The target is peptide methionine sulfoxide reductase MsrB, an enzyme that repairs oxidized methionine in proteins. Its binding site here is a patch of strands and surrounding loops, where aromatic side chains lie among charges of both signs.

Target sequence: MEKVVKSEAEWRAQLSPEEFSVLREAGTERPFTGEYVDTKTEGVYSCRACGAELFRSDTKFESHCGWPSFFEPSESEAVRLIEDRSHGMVRTEVRCARCDSHLGHVFHGEGYATPTDDRYCINSISLRLEPKV

The starting design is a helical minibinder of 91 residues: MEISEKYGNLYEMLEDESKEKQLKKLYKELSKKDKLTEEDIKEYKEHYEEFKKMLEEMDKMSPEDKKEFIKKNRKLIVLFRSFKELYDSLQ

Folding the sequences together gives this model.
């Protein structure tokens, strides 16, 4: 997979301040404010920064956590998972594998009735929905 | 053997049904704010310490006990995780 590497200045020119804060500075959008929290539109969710396909709508499920939730990425290599042990709690950060932008976190084994029982808890602002037909 | 008998002290701490209601109410209130007050931070930290205790006890469980504990307490665990995400976003 061809990586996308840009300077911080190039990213700032491309991204809005809110997009930059989340995608490049690992910020988290506020719960229930994101465009895609309640979206049911069929399609694919691409990285807001680089356009790589990340998640499909048929993997989206309702978790009631305030952010869009997916039970798996489009391909395992679409995302990169990084263990975060800061603040005494282990979390797994999810990044776009192509451009290394921050997307959110993934949680395992929460008991959801989904095929994987994984919850990719993703910032809406990190995604762009491309509707099907 | 029931995990509630095996981990009775932990379950006593968590089985207060008002705990989930308290956290849901607080989460909804904080979700509407742009910034945290000192009182909000204090209340968050009290709940977070309880959550840290729960995580520490879960780490001591066998894989089977841990899976059953998570299944029985999923709503509370997810709520704490969402709470931390919210708190971090407002710092």
């Amino acid at each position: 997979m061809e990586k996308v590497v840009k300077s911080e200045a190039e990213w700032r020119a491309q991204l809005s301040p809110e997009e930059f804060s989340v995608l490049r500075e690992a910020g988290t959008e506020r719960p229930f404010t994101g465009e895609y929290v309640d979206t049911k539109t069929e399609g694919v969710y691409s990285c807001r920064a680089c356009g790589a396909e990340l998640f499909r709508s048929d993997t989206k499920f309702e978790s009631h956590c305030g952010w869009p939730s997916f039970f798996e990425p489009s391909e395992s290599e679409a995302v990169r998972l990084i263990e975060d042990r800061s603040h005494g709690m282990v979390r797994t950060e999810v990044r776009c594998a192509r451009c290394d932008s921050h997307l959110g976190h993934v949680f395992h084994g929460e008991g959801y009735a989904t095929p994987t029982d994984d919850r990719y808890c993703i910032n809406s602002i990190s995604l762009r929905l491309e509707p099907k037909v | 053997m029931e995990i509630s008998e095996k981990y009775g002290n932990l379950y006593e701490m968590l089985e207060d049904e008002s705990k989930e209601k308290q956290l849901k109410k607080l989460y909804k209130e904080l979700s509407k704010k742009d910034k945290l007050t000192e009182e909000d931070i204090k209340e968050y930290k009290e709940h977070y310490e309880e959550f840290k205790k729960m995580l520490e006890e879960m780490d001591k469980m066998s894989p089977e006990d841990k899976k059953e504990f998570i299944k029985k307490n999923r709503k509370l665990i997810v709520l704490f995780r969402s709470f931390k995400e919210l708190y971090d976003s407002l710092q």

All structures and outcomes here come from computational modelling and scoring of the interface, with nothing measured at the bench.

In the starting model, the binder's fourth helix supplies most of the contacts, running from the target's Glu110 loop, past its Arg91, to its Thr28 and Arg30. The second helix and the following loop meet target Arg30, Pro31 and Phe32, while the third helix meets target His87 and Met89. Each variant makes one mutation in the baseline, meaning the best binder design so far, and is compared with it.

What does Ser82→Val do in the binder's fourth helix? The mutation is computed to be unfavorable. Serine only grazes target Cys65 and Trp67, and with valine the binder cannot be placed reliably on the target. A branched side chain may fit poorly here, or the hydroxyl may be missed.

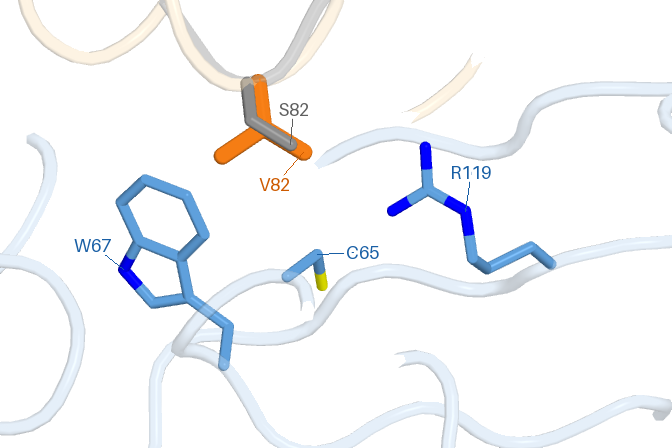
Ser82→Val near target Cys65, Trp67 and Arg119, with the old side chain in gray, the new in orange and target residues in blue. In every panel, a dashed line is a polar contact in that particular model; some don't hold up in repeat predictions, and the text doesn't count them.

How does Asp34→Gln fare in the loop after the second helix? It is predicted to be deleterious. Aspartate forms a salt bridge with target Arg30, which neutral glutamine cannot reproduce. The variant's position on the target is uncertain, plausibly because that charge pair helps anchor the loop.

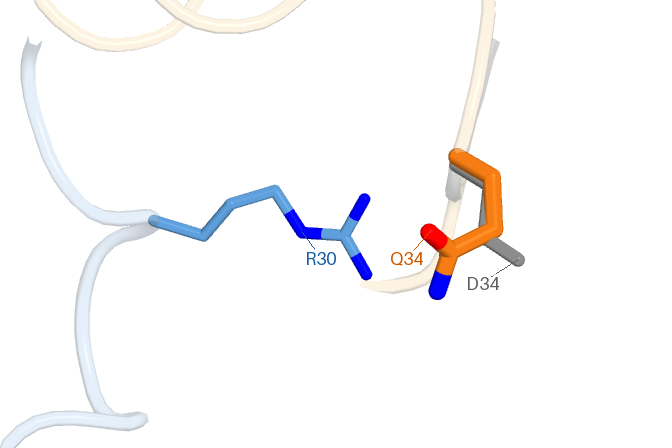
Asp34→Gln laid onto the baseline pose, beside target Arg30.

What follows from Arg74→Met in the fourth helix? This variant is inferior by the score. Arginine lies against target Glu110 and Gly111, whereas methionine yields no dependable model of the complex. Methionine keeps much of the length, so the positive charge near the target's glutamate may be what is missed.

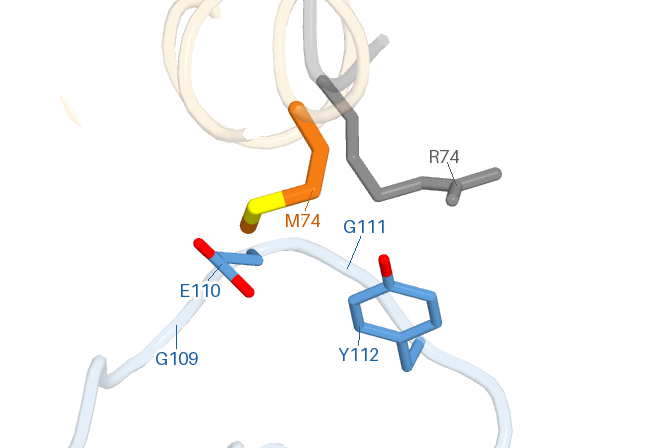
Arg74→Met overlaid on the baseline pose, with target Gly109, Glu110, Gly111 and Tyr112.

And Tyr48→Arg, in the third helix? The variant is expected to be a weaker binder. Tyrosine rests against target Met89 and hydrogen-bonds to the backbone of target His87; with arginine, no trustworthy arrangement emerges. An aromatic ring probably suits the methionine better than a flexible, charged chain does.

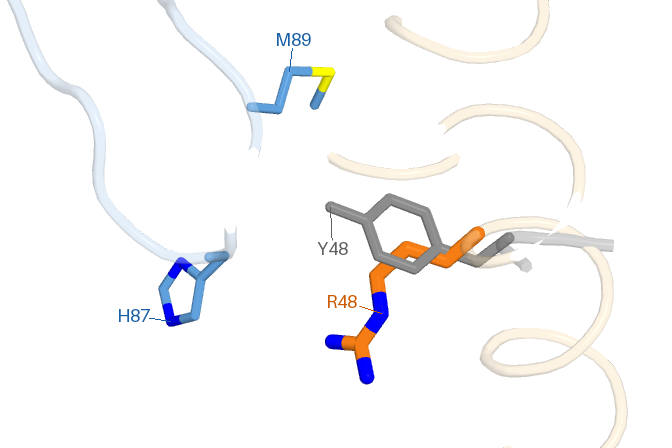
Tyr48→Arg placed on the baseline pose, near target His87 and Met89.

What is the effect of Val78→Leu in the fourth helix? It is predicted to be harmful. Valine nestles against target Glu110 and Tyr112, and leucine leaves the docking in doubt. Both are hydrophobic, which suggests that size and shape matter at this spot.

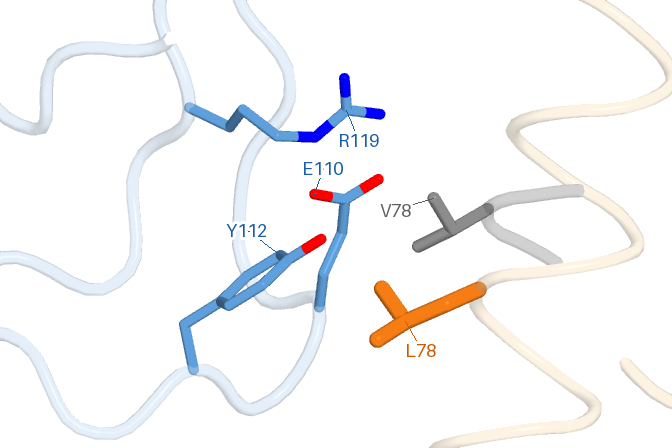
Val78→Leu with target Glu110, Tyr112 and Arg119.

How does Ser82→Gln compare with the baseline? It is inferior by the score. Serine's light touch on target Cys65 and Trp67 gives way to a complex too uncertain to interpret. Since polar glutamine and nonpolar valine both fall short, limited room is a likelier explanation than polarity alone.

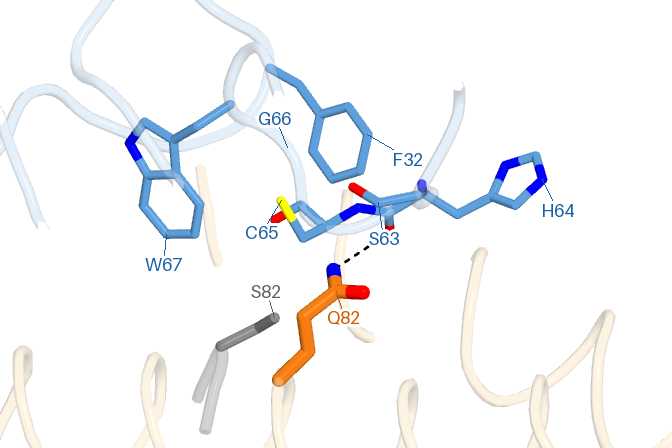
Ser82→Gln among target Phe32, Ser63, His64, Cys65, Gly66 and Trp67.

What happens with Ser31→Arg in the second helix? This mutation is computed to be unfavorable. Serine just brushes target Arg30, Pro31 and Phe32, and the arginine variant has no reliable placement. A long, positive side chain could crowd this loop or repel the target's own arginine.

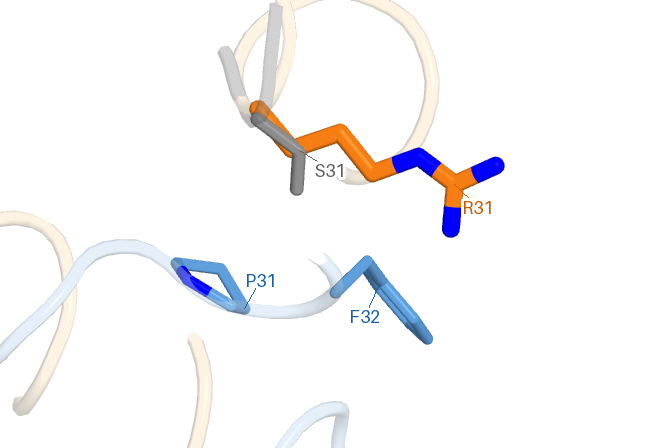
Ser31→Arg superimposed on the baseline pose, next to target Pro31 and Phe32.

What about Arg74→His? A weaker binder is expected. Arginine's contacts with target Glu110 and Gly111 have no clear counterpart, because the variant cannot be docked with confidence. Histidine is shorter and mostly neutral, so, like methionine, it may lack the charge that suits this loop.

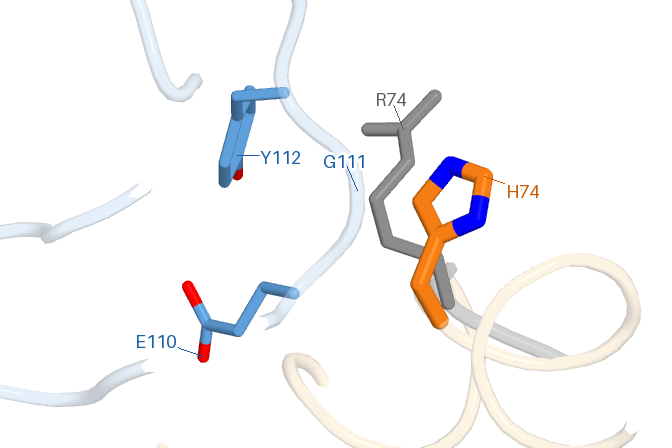
Arg74→His laid onto the baseline pose, with target Glu110, Gly111 and Tyr112.

How does the fourth helix take Arg81→Lys? The change is predicted to be deleterious. Arginine both leans on target Phe107 and forms a salt bridge with target Glu110. Lysine keeps the charge, yet the binding mode becomes uncertain, suggesting that arginine's flat, hydrogen-bonding guanidinium group matters too.

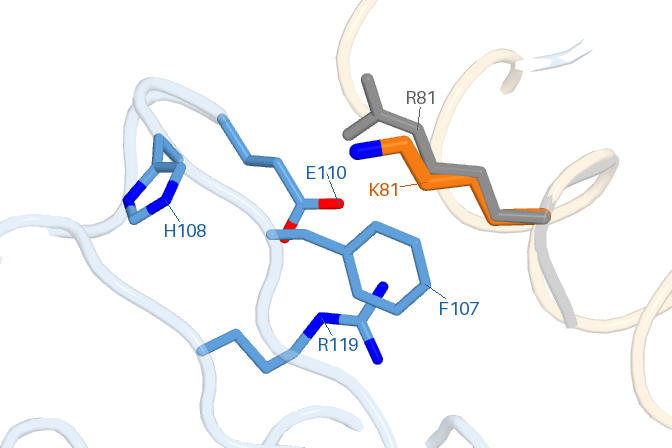
Arg81→Lys overlaid on the baseline pose, with target Phe107, His108, Glu110 and Arg119.

What does Glu85→Arg do, one turn farther along? It is computed to be unfavorable. Glutamate touches target Trp67, pairs with target Arg91 and hydrogen-bonds to target His105. No dependable geometry is found for the variant, but reversing the charge would presumably turn attraction to that arginine into repulsion.

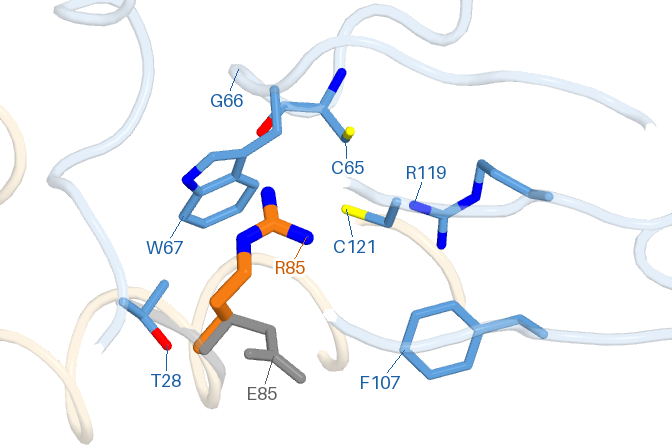
Arg in place of Glu85, laid onto the baseline pose, with target Thr28, Cys65, Gly66, Trp67, Phe107, Arg119 and Cys121.

Where does Ile41→Glu, in the third helix, leave the design? The variant is inferior by the score. Isoleucine has no consistent contact with the target, and the glutamate variant cannot be positioned reliably, so contacts do not explain this result. An effect on the binder's own fold is one possibility.

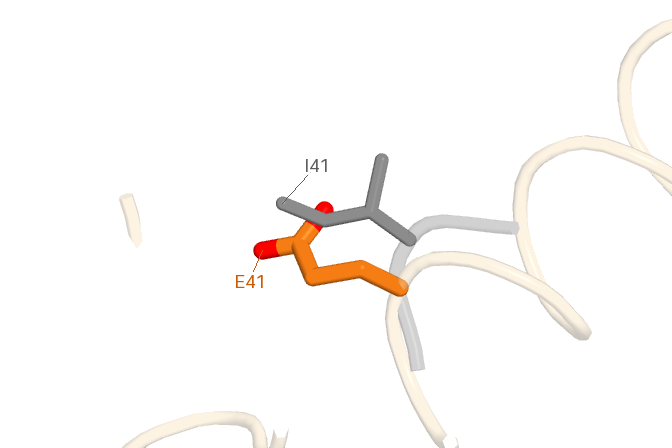
Ile41→Glu, with no target residue near enough to be drawn.

What comes of Ser89→Glu, near the end of the fourth helix? It is predicted to be harmful. Serine sits against target Thr28, while glutamate leaves the complex poorly defined. The added bulk or charge may be hard to accommodate at this edge of the site.

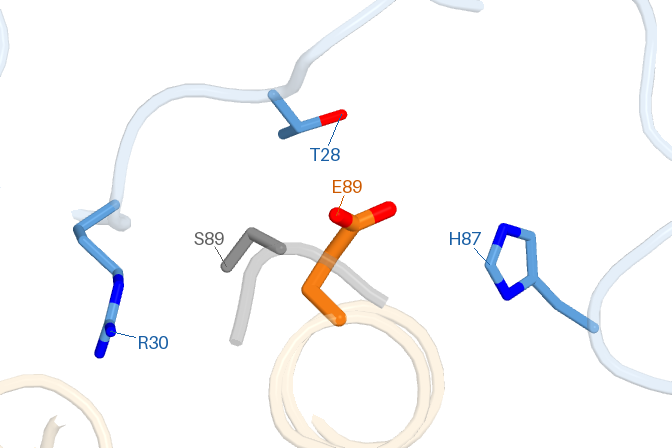
Ser89→Glu near target Thr28, Arg30 and His87.

How does Arg81→Ile fare? This variant is expected to bind more weakly, and the starting design remains the baseline. Isoleucine cannot replace the salt bridge to target Glu110 and may not reach target Phe107, though its placement is unresolved. Together with lysine, it suggests that neither charge nor hydrophobic surface alone substitutes for arginine.

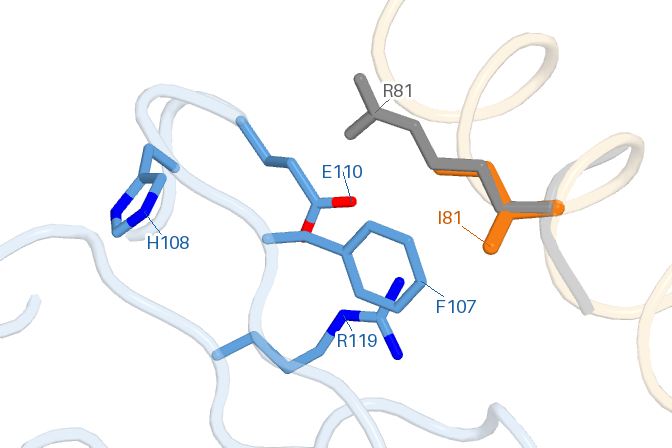
Arg81→Ile placed on the baseline pose, with target Phe107, His108, Glu110 and Arg119.

What is the effect of Ser31→Ala in the second helix? It is predicted to be highly beneficial, and the variant becomes the baseline. Where serine only skimmed the target loop, alanine packs against target Phe32 and uses its backbone to hydrogen-bond with target Arg30. Binder Tyr27 loses its contact with target Pro31 along the way. A small, nonpolar methyl group probably lets the helix settle against the aromatic ring in a way that neither serine nor bulky arginine allows. Alanine's preference for helices may also contribute.

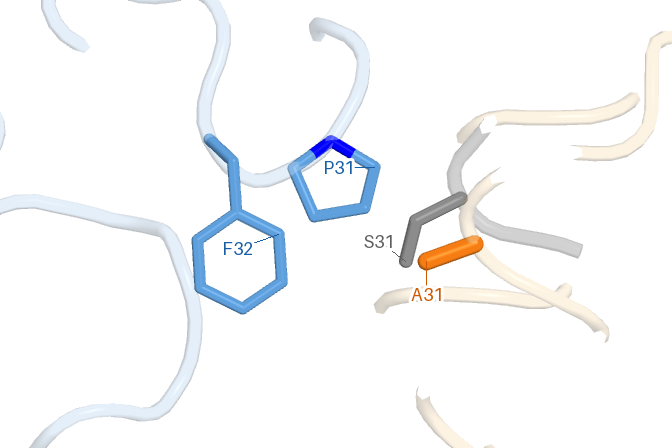
Ser31→Ala beside target Pro31 and Phe32.

With Ala31 carried forward in the binder, what does Arg74→Val do? It is computed to be strongly unfavorable. In this baseline, arginine contacts target Tyr112 as well as Glu110 and Gly111, and with valine no convincing complex is found. Methionine, histidine and valine all point toward a need for a side chain that is both long and positive.

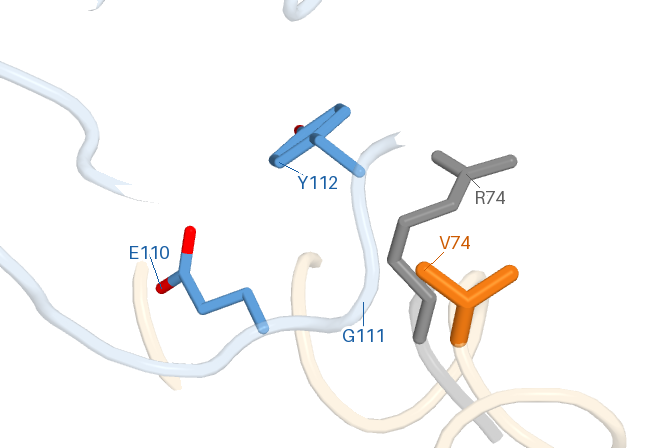
Arg74→Val superimposed on the baseline pose, with target Glu110, Gly111 and Tyr112.

And Val78→Ala? The variant is far inferior by the score. Alanine trims away the branches that meet target Glu110 and Tyr112, and the binder's placement becomes uncertain. With larger leucine also disfavored, valine appears close to the size that this space accepts.

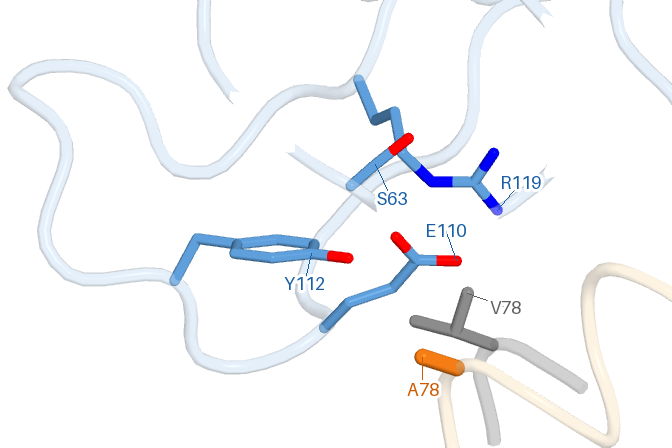
Val78→Ala laid onto the baseline pose, with target Ser63, Glu110, Tyr112 and Arg119.

What happens with Ser82→Asp? A much weaker binder is expected. Serine makes only glancing contact with target Cys65, Trp67 and Arg119, whereas aspartate presses against that cysteine and forms a salt bridge with that arginine. Elsewhere, binder Lys84 loses its contact with target Met89. These changes do not readily explain so large a drop. Valine, glutamine and aspartate are all bigger than serine, so crowding is a reasonable inference, and partly burying a charge may add to the cost. A new salt bridge does not guarantee a better design.

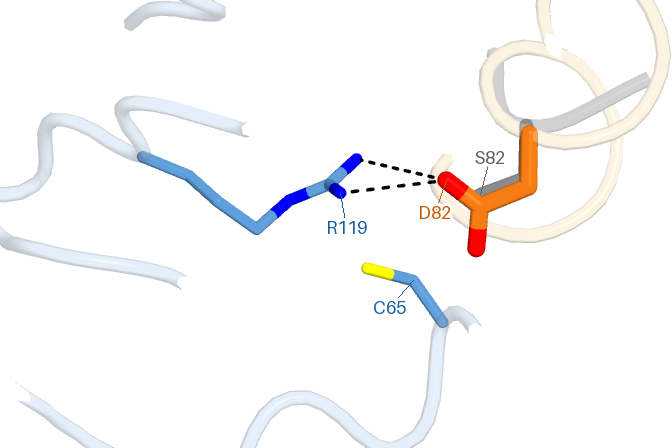
Ser82→Asp with target Cys65 and Arg119.

How does Lys84→Glu, in the fourth helix, compare? It is computed to be favorable and joins Ala31 in the baseline. Lysine lies against target His87, Met89 and Arg91, bringing its positive charge close to the arginine's. Glutamate keeps the contacts with target Met89 and Arg91 and forms a salt bridge with the latter. Target His87 meanwhile gains a contact with binder Tyr87 and a hydrogen bond with binder Asp88. Exchanging repulsion for attraction is the likely source of the gain, perhaps aided by these neighboring contacts.

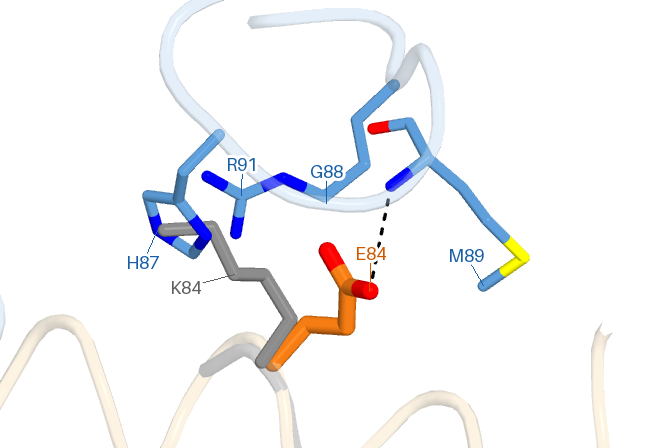
Lys84→Glu near target His87, Gly88, Met89 and Arg91.

What follows from Leu55→Asn in the third helix? The mutation is predicted to be neutral and is not carried forward. Leucine and asparagine each make only marginal contact with target Met89, which may be why the change in polarity matters so little.

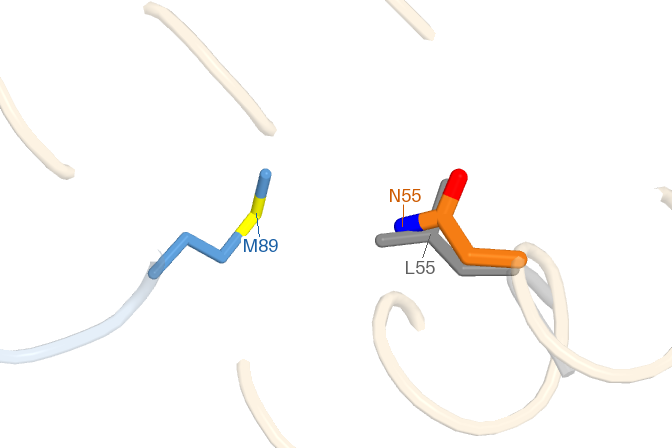
Leu55→Asn beside target Met89.

The best design overall is Ser31→Ala/Lys84→Glu, which is far superior to the start by the score and has a confidently predicted interface.

Its sequence is: MEISEKYGNLYEMLEDESKEKQLKKLYKELAKKDKLTEEDIKEYKEHYEEFKKMLEEMDKMSPEDKKEFIKKNRKLIVLFRSFEELYDSLQ

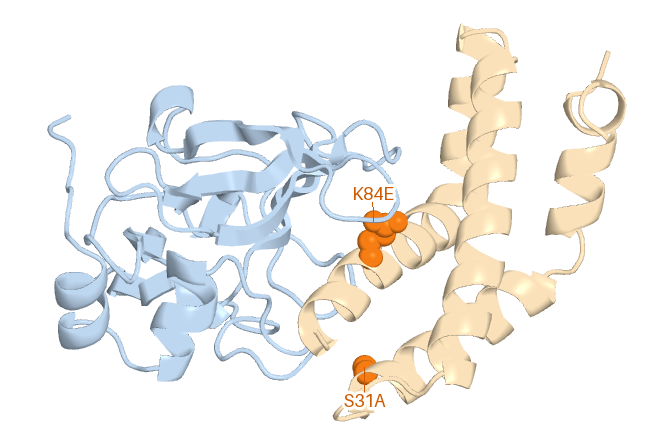
The whole final complex, with the target in pale blue, the binder in pale orange and the Ser31→Ala/Lys84→Glu side chains as orange spheres.

Against this target, the predictions favor a fourth helix whose charges complement the site. Acidic binder residues Glu84, Glu85 and Asp88 all pair with target Arg91, with the middle one also meeting target Trp67, His105 and Phe107. Toward the target's Glu110 loop, the binder does best with arginine at positions 74 and 81 and a compact valine at 78. At the other end, a small alanine at binder position 31 suits target Phe32, and an acidic residue at binder position 34 suits target Arg30. Aromatic rings complete the modelled interface: binder Tyr27 lies against target Phe32 and Cys65, and binder Tyr48 and Phe51 against target Met89, although of these rings only Tyr48 is tested by mutation.

The predictions disfavor positive charge facing target Arg91, arginine at binder position 31, and the larger side chains tried in place of binder Ser82 and Ser89. They also argue against making binder Ile41 acidic, despite its lack of steady target contact, and against assuming that conservative swaps such as Arg81→Lys or Val78→Leu are harmless.